User: The target is a cupin from Kocuria: MRHLNEIALQHLNEARHNGHGRSSERLLHQRVLRQTLVALKEGTVLAEHNAPYAGSLQILHGRIRVTSGEDLVLEAGQLHVLPVERHSVEALEDAVLLLTAVTGIEDAAE
The starting antibody Fv is: VH: QVQLVQSGAEVKKPGASVKVSCKAFGYTFTYYNMHWVRQAPGQGLEWVGWIDPKSGDTNYAQKFQGRVTMTRDTSISTAYMELSRLRSDDTAVYYCAREMKGYSGLNIWGQGTMVTVSS VL: DIQMTQSPSSVSASVGDRVTIACRASESVDDWLNWYQQRPGKAPQLLIYAVDDLASGVPSRFSGSGSGTDFTLTINSLQPEDFATYYCQQSFSAKLTFGGGTKLEIK

Here is the predicted structure of the unmutated complex.
């Protein structure tokens, strides 16, 4: 059993102190299903990402901006589908988010 | 079944341009980003950029910004990379490579196109 | 840009040996870390994606581990066909970067 709030605090403390402004941990990896917790110090930007086959972004703490053509501001308690386009994430304050993604579906010709 | 087939070797003079093609077989061309990666003789791999074949959007490595243009023709499932103002240090094998869906591993590679730039 | 540093640059080993190759990122790349094998005169091939997932057809003697900034490729029983150069590569950023490569020579 994983206690998300405890893990979130740990990584946020790490992000504040490590000189990179971010800290992350893959919490779940079951076949194609992945969940990654990401903590960001205020002002940290994650550059454009490859979009997963399917995914969601849940905000556990703070506020972030997601940019994928247009800006969307998300805050704690919100859940949003990940854009199908490439996107970037900026922490508007110290923030923690949970990324859920389906990946590793290779060569499934459809 | 799934494969990428590139155009043949090219010999160019400094200052010229080169356009390499990469034709996709056995999958839906617009579902996967296409990357270009080069390798100078005896050297490691160097990422040049990617193109999204559906939208035509591109992203280039900073060192190639302003000299590289990536395009595609979806009617023939073909991606192109054009590199201008060639220099001798652009001599390399140029690969196209298709990325995985949902992760950026490059799981299908073309055979490579040798581009030689010499005076 | 995210810099990827591989070590060692080359290694000589015997068939049956266990070989370990290290890769370090200048900043966290989460689990967006891939490994490629390139045999002499051939195009690279995806070996491992997402740190520890074997690409299709890759033997179980290959394994990956690590997280964040420090990653390892391990070959547990070196075979003659494993003579190749190995590259790590991050895809956390929209701009991909490769490590400098590790050449594996079989004694």
């Amino acid at each position: 059993m994983r206690h998300l709030n405890e893990i979130a605090l740990q990584h946020l403390n790490e992000a504040r102190h490590n000189g990179h402004g971010r800290s992350s941990e893959r919490l779940l990896h079951q076949r194609v299903l992945r969940q990654t917790l990401v903590a960001l110090k205020e002002g940290t930007v994650l550059a454009e990402h490859n979009a997963p086959y399917a995914g969601s972004l849940q905000i556990l703490h703070g506020r972030i901006r997601v940019t994928s053509g247009e800006d969307l501001v998300l805050e704690a308690g919100q859940l949003h589908v990940l854009p199908v386009e490439r996107h970037s994430v900026e922490a508007l304050e110290d923030a923690v988010l949970l990324l859920t993604a389906v990946t590793g579906i290779e060569d499934a010709a459809e | 079944q799934v494969q990428l087939v590139q155009s043949g070797a090219e010999v160019k003079k400094p200052g010229a341009s080169v356009k390499v093609s990469c034709k996709a077989f056995g999958y839906t061309f617009t579902y996967y980003n296409m990357h270009w990666v080069r390798q100078a003789p005896g050297q490691g791999l160097e990422w040049v950029g990617w193109i999204d074949p559906k939208s035509g959007d591109t992203n280039y490595a900073q060192k190639f910004q302003g000299r590289v243009t990536m395009t595609r023709d979806t009617s023939i499932s073909t991606a192109y990379m054009e590199l201008s103002r060639l220099r001798s240090d652009d001599t390399a094998v140029y690969y196209c490579a298709r990325e995985m869906k949902g992760y950026s591993g490059l799981n299908i590679w073309g055979q490579g196109t040798m581009v030689t730039v010499s005076s | 840009d995210i810099q990827m540093t591989q070590s060692p640059s080359s290694v000589s080993a015997s068939v049956g040996d266990r070989v370990t190759i290290a890769c370090r990122a200048s900043e966290s790349v989460d689990d967006w870390l891939n490994w490629y094998q390139q045999r002499p005169g051939k195009a690279p091939q995806l070996l491992i994606y997402a740190v520890d997932d074997l690409a299709s057809g890759v033997p179980s003697r290959f394994s990956g581990s690590g997280s964040g900034t420090d990653f390892t490729l391990t070959i547990n029983s070196l075979q003659p066909e494993d003579f190749a150069t190995y590259y790590c590569q991050q895809s956390f950023s929209a701009k991909l970067t490769f490590g400098g490569g590790t050449k594996l020579e079989i004694k």

Model: All structures and binding outcomes here are computational estimates, and none has been measured.

User: Numbering each chain sequentially, VL Ala94 in CDR-L3 grazes target Glu48. Would you expect A94G to loosen the binder's hold?

Model: No, the predicted hold is far tighter, and this mutant becomes the template. Glycine still only grazes Glu48, but VH Lys101 and Tyr103 gain contacts with target Pro52, Glu106 and Asn50. Added flexibility may let CDR-H3 settle better.

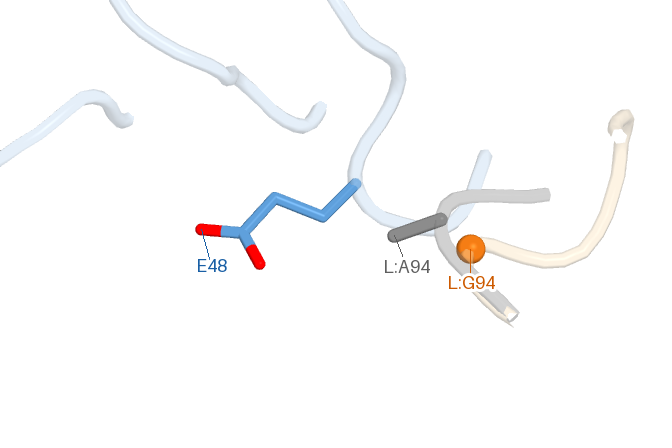
VL A94G beside target Glu48, with the old side chain gray, the new orange and target residues blue. Here and below, any dashes link polar atoms that lie close in one sampled model; the discussion ignores those that don't recur across predictions.

User: VH Asp57 in CDR-H2 has no stable target contact. Would binding be better or worse after D57R?

Model: Better, by prediction, so the template takes this mutation. Arginine forms a salt bridge with target Glu48, probably supplying the reach and positive charge that aspartate lacks.

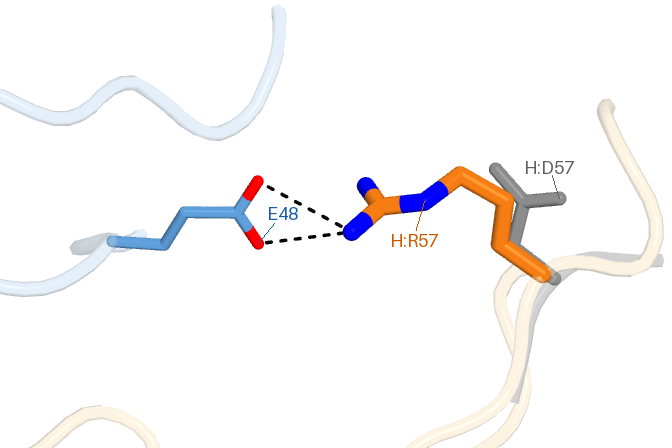
VH D57R with target Glu48.

User: VH Tyr103 in CDR-H3 rests against target Arg34 and Thr103 and has a backbone hydrogen bond with Asn50. How does Y103L fare against the template?

Model: It fares worse in the model. Leucine only skims Arg34 and Thr103, and the bonds to Asn50 rearrange. The broad aromatic ring seems to fit this surface better.

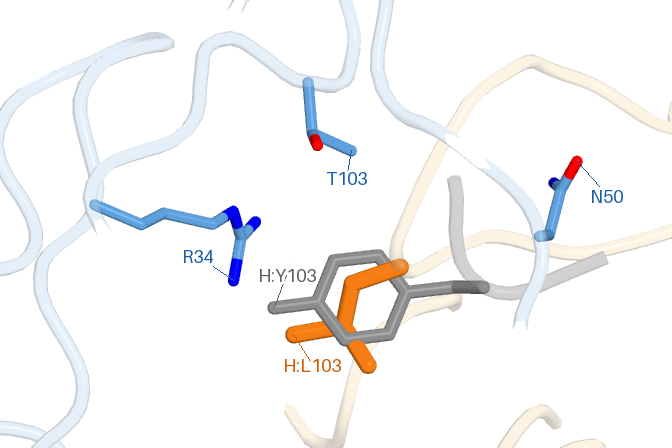
VH Y103L with target Arg34, Asn50 and Thr103.

User: VL Asp52 in CDR-L2 forms a salt bridge with target Arg26. What is the expected effect of D52Y?

Model: It is expected to diminish binding greatly. Tyrosine merely brushes target Arg26 and His29, and VH Lys101 loses its bond to target Glu106. A neutral ring apparently cannot replace the charge pair.

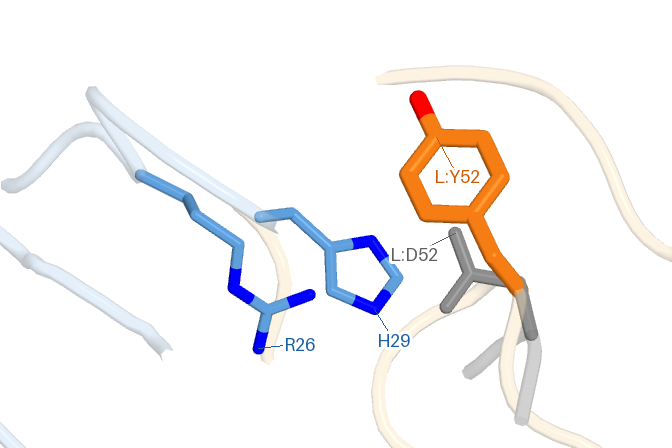
VL D52Y with target Arg26 and His29.

User: VH Met100 in CDR-H3 hydrogen-bonds through its backbone to target Asn50. Would you expect M100N to loosen the hold?

Model: Yes, the modelled hold loosens. The backbone bond survives, so the contacts do not explain the decline.

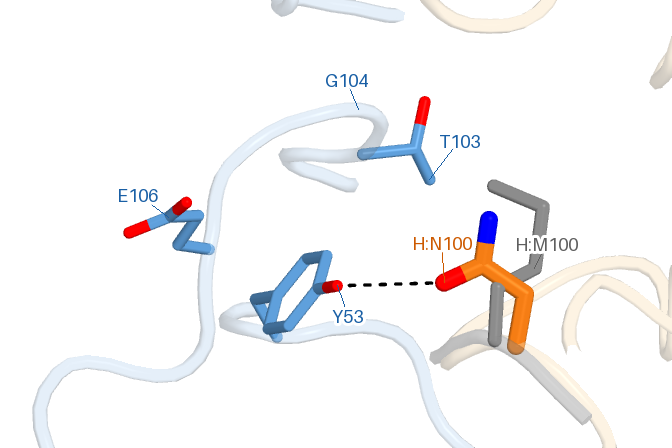
VH M100N with target Tyr53, Thr103, Gly104 and Glu106.

User: VH Lys101 in CDR-H3 lies against target Tyr53 and Glu106, with a backbone bond to the latter. Is binding better or worse after K101N?

Model: Neither, it is predicted to be similar, and the template keeps lysine. Asparagine sits against target Pro52 and Tyr53, while VH Arg98 and Asn107 pick up target Glu106. A positive charge here seems dispensable.

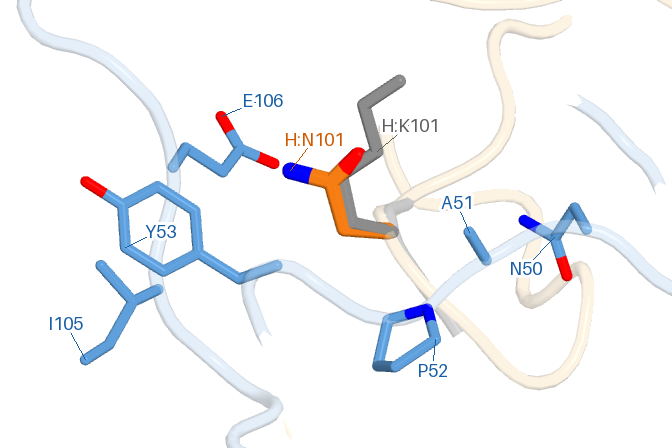
VH K101N with target Pro52, Tyr53 and Glu106.

User: VH Glu99 in CDR-H3 presses against target Asn50 and forms a salt bridge with Arg86. How does E99D compare with the template?

Model: It is predicted to fare worse. Aspartate hardly reaches either residue, although VH Gly102 gains a backbone bond to target Asn50. The charge is unchanged, so length probably matters.

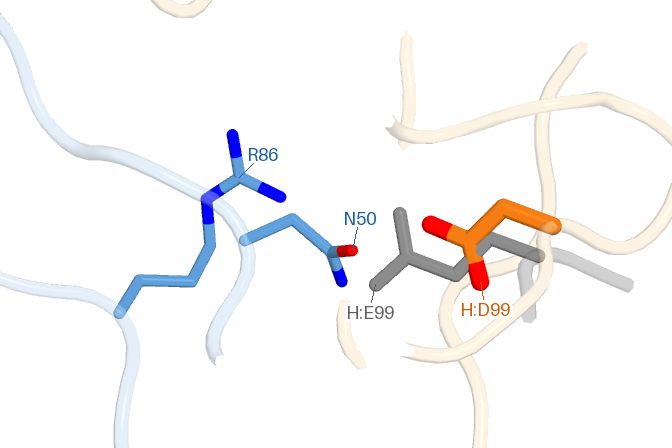
VH E99D with target Asn50 and Arg86.

User: Back at VH Lys101, which contacts target Tyr53 and Glu106, what effect is expected from K101G?

Model: Binding is expected to diminish sharply. The model finds no reliable placement for this mutant, so its contacts are unknown. Lost side-chain packing or a floppier loop could be responsible.

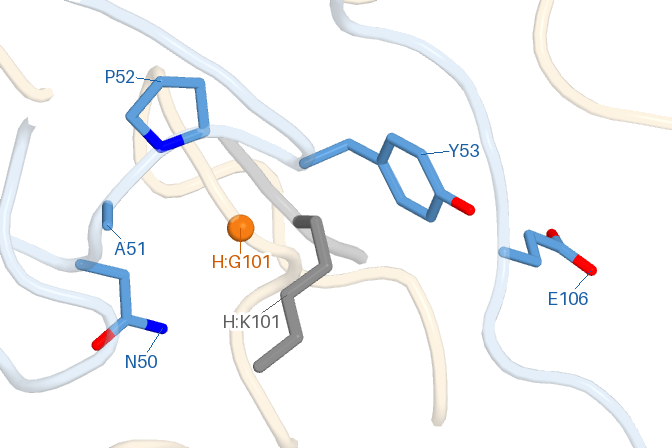
VH K101G with target Pro52, Tyr53 and Glu106.

User: VL Ser93 in CDR-L3 lightly touches target Ala47. Would S93D loosen the hold?

Model: No, the computed hold is about the same, and serine stays. Aspartate touches Ala47 just as lightly, and its charge appears to find no partner.

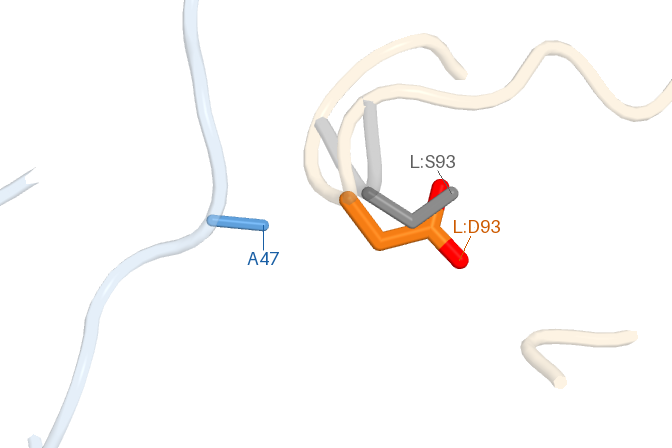
VL S93D with target Ala47.

User: VH Asn33 in CDR-H1 just reaches target Arg86. Would the antibody bind better or worse after N33D?

Model: Better, according to the prediction, and the mutation joins the template. Aspartate makes a salt bridge with Arg86, likely helping by adding a complementary charge with little change in size.

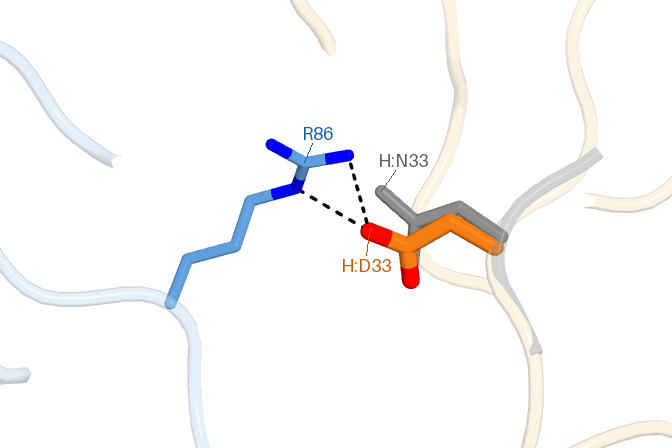
VH N33D with target Arg86.

User: VH Glu99 now hydrogen-bonds to target Asn50, besides packing there and pairing with Arg86. How does E99K fare?

Model: It fares far worse in the model. Lysine holds no lasting contact, the binder shifts, and VH Tyr103 and Ser104 lose their bonds to target Asn50. Repulsion from Arg86 is a plausible cause.

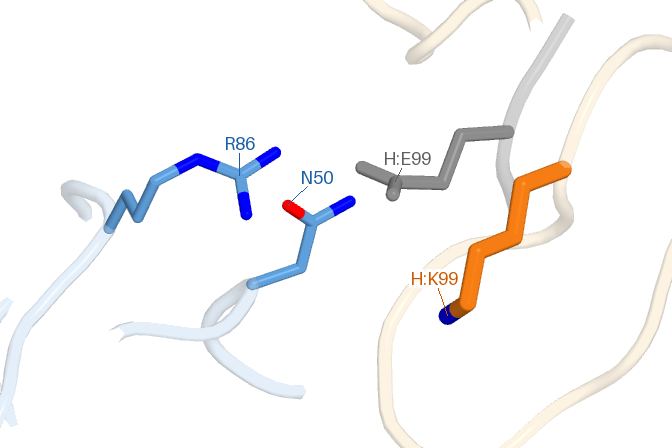
VH E99K with target Asn50 and Arg86.

User: VH Tyr103 still contacts target Arg34, Thr103 and Asn50. What should I expect from Y103N?

Model: It is expected to diminish binding. Asparagine hydrogen-bonds to Asn50 but gives up the packing against Arg34 and Thr103, and VH Ser104 loses its bonds to target Asn50. As with leucine, losing the ring seems costly.

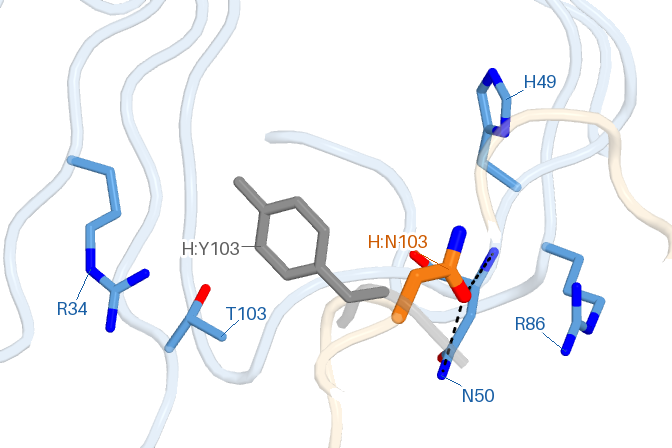
VH Y103N with target Arg34, Asn50 and Thr103.

User: In the current template, VH Lys101 leans on target Pro52 and Tyr53. Would K101G loosen the hold in this setting?

Model: Yes, the predicted hold is much looser. Glycine only skims target Asn50, Ala51, Pro52 and Thr103, while VH Glu99 and Ser104 lose contacts with target Asn50. A side chain here may both pack and steady the loop.

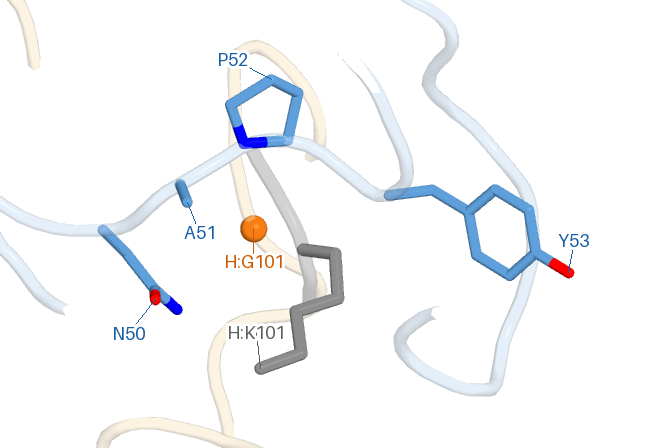
VH K101G with target Asn50, Ala51, Pro52 and Tyr53.

User: VH Asp52 in CDR-H2 makes no persistent target contact. Is binding better or worse after D52I?

Model: Better, as modelled, and this mutant becomes the template. Isoleucine nestles against target Arg86, which also gains a hydrogen bond from VH Ser104. With two acids already paired to that arginine, nonpolar packing may be more useful than another negative charge.

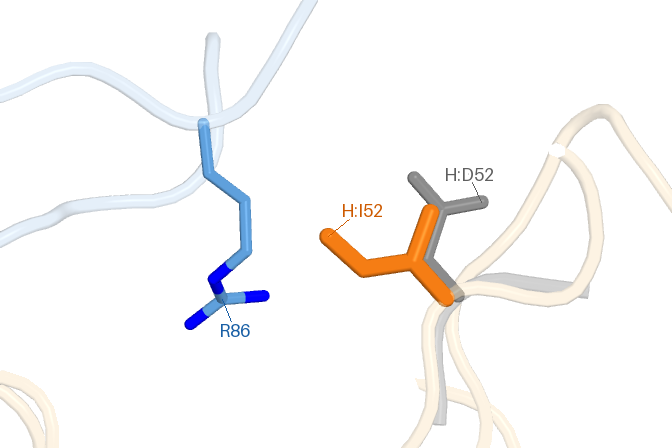
VH D52I with target Arg86.

User: VH Arg98 in CDR-H3 has no consistent target contact in this template. How does R98L compare?

Model: It is predicted to fare worse. Leucine makes no stable contact either, and despite gains elsewhere, VH Glu99, Met100 and Tyr103 lose hydrogen bonds to target Asn50. Arginine may support the loop's shape.

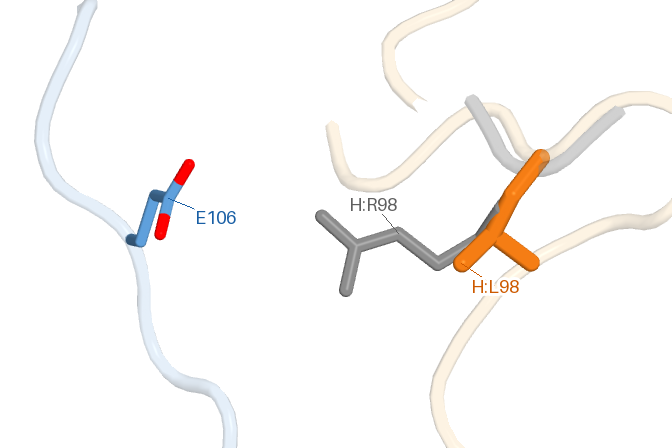
VH R98L with target Glu106.

User: VH Asn107 in CDR-H3 also lacks a steady partner on the target. What is the expected effect of N107H?

Model: It is expected to have essentially no effect, so the template stands. Histidine meets target Glu106, VH Lys101 bonds to that same glutamate, and VL Ser56 bonds to target Asp107. These extra contacts seem to add little.

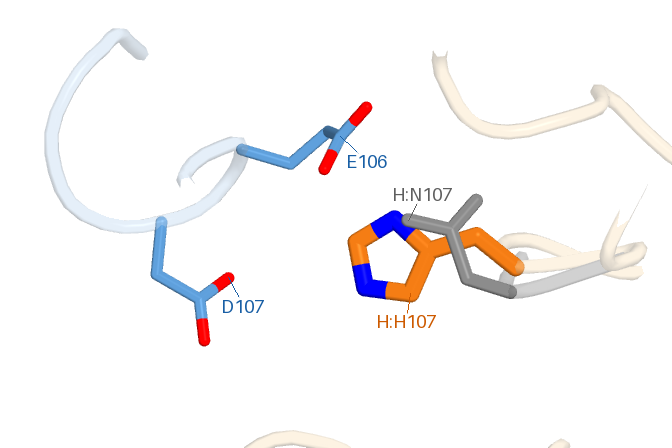
VH N107H with target Glu106 and Asp107.

User: Which design comes out best overall?

Model: The one combining VL A94G with VH N33D, D52I and D57R. It is predicted to bind far better than the start, with a confidently modelled interface.

Its sequence is: VH: QVQLVQSGAEVKKPGASVKVSCKAFGYTFTYYDMHWVRQAPGQGLEWVGWIIPKSGRTNYAQKFQGRVTMTRDTSISTAYMELSRLRSDDTAVYYCAREMKGYSGLNIWGQGTMVTVSS VL: DIQMTQSPSSVSASVGDRVTIACRASESVDDWLNWYQQRPGKAPQLLIYAVDDLASGVPSRFSGSGSGTDFTLTINSLQPEDFATYYCQQSFSGKLTFGGGTKLEIK

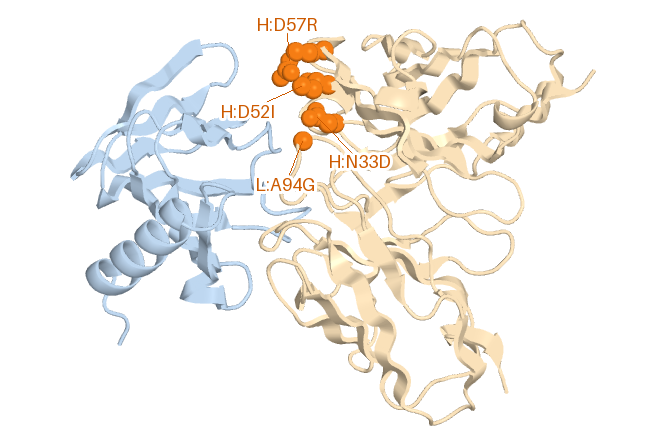
The final complex, with the target pale blue, the binder pale orange and side chains that differ from the start as orange spheres.

User: What does this target want from a binder?

Model: The predictions favor surrounding target Arg86 with aspartate at VH 33, the longer glutamate at VH 99, and packing from VH Ile52 beside VH Trp50. They also favor complementary charges elsewhere: VH Arg57 for target Glu48, and VL Asp52 for target Arg26.

CDR-H3 does best with its hydrogen bonds to target Asn50 intact, tyrosine at VH 103, and a side chain at VH 101 that can lie against target Pro52 and Tyr53. VH Arg98, VH Met100 and VL Gly94 are preferred too, possibly for loop shape.

The predictions argue against shortening VH Glu99 or reversing its charge, putting glycine at VH 101, trading VL Asp52 for a neutral ring, or replacing VH Tyr103 with a smaller side chain.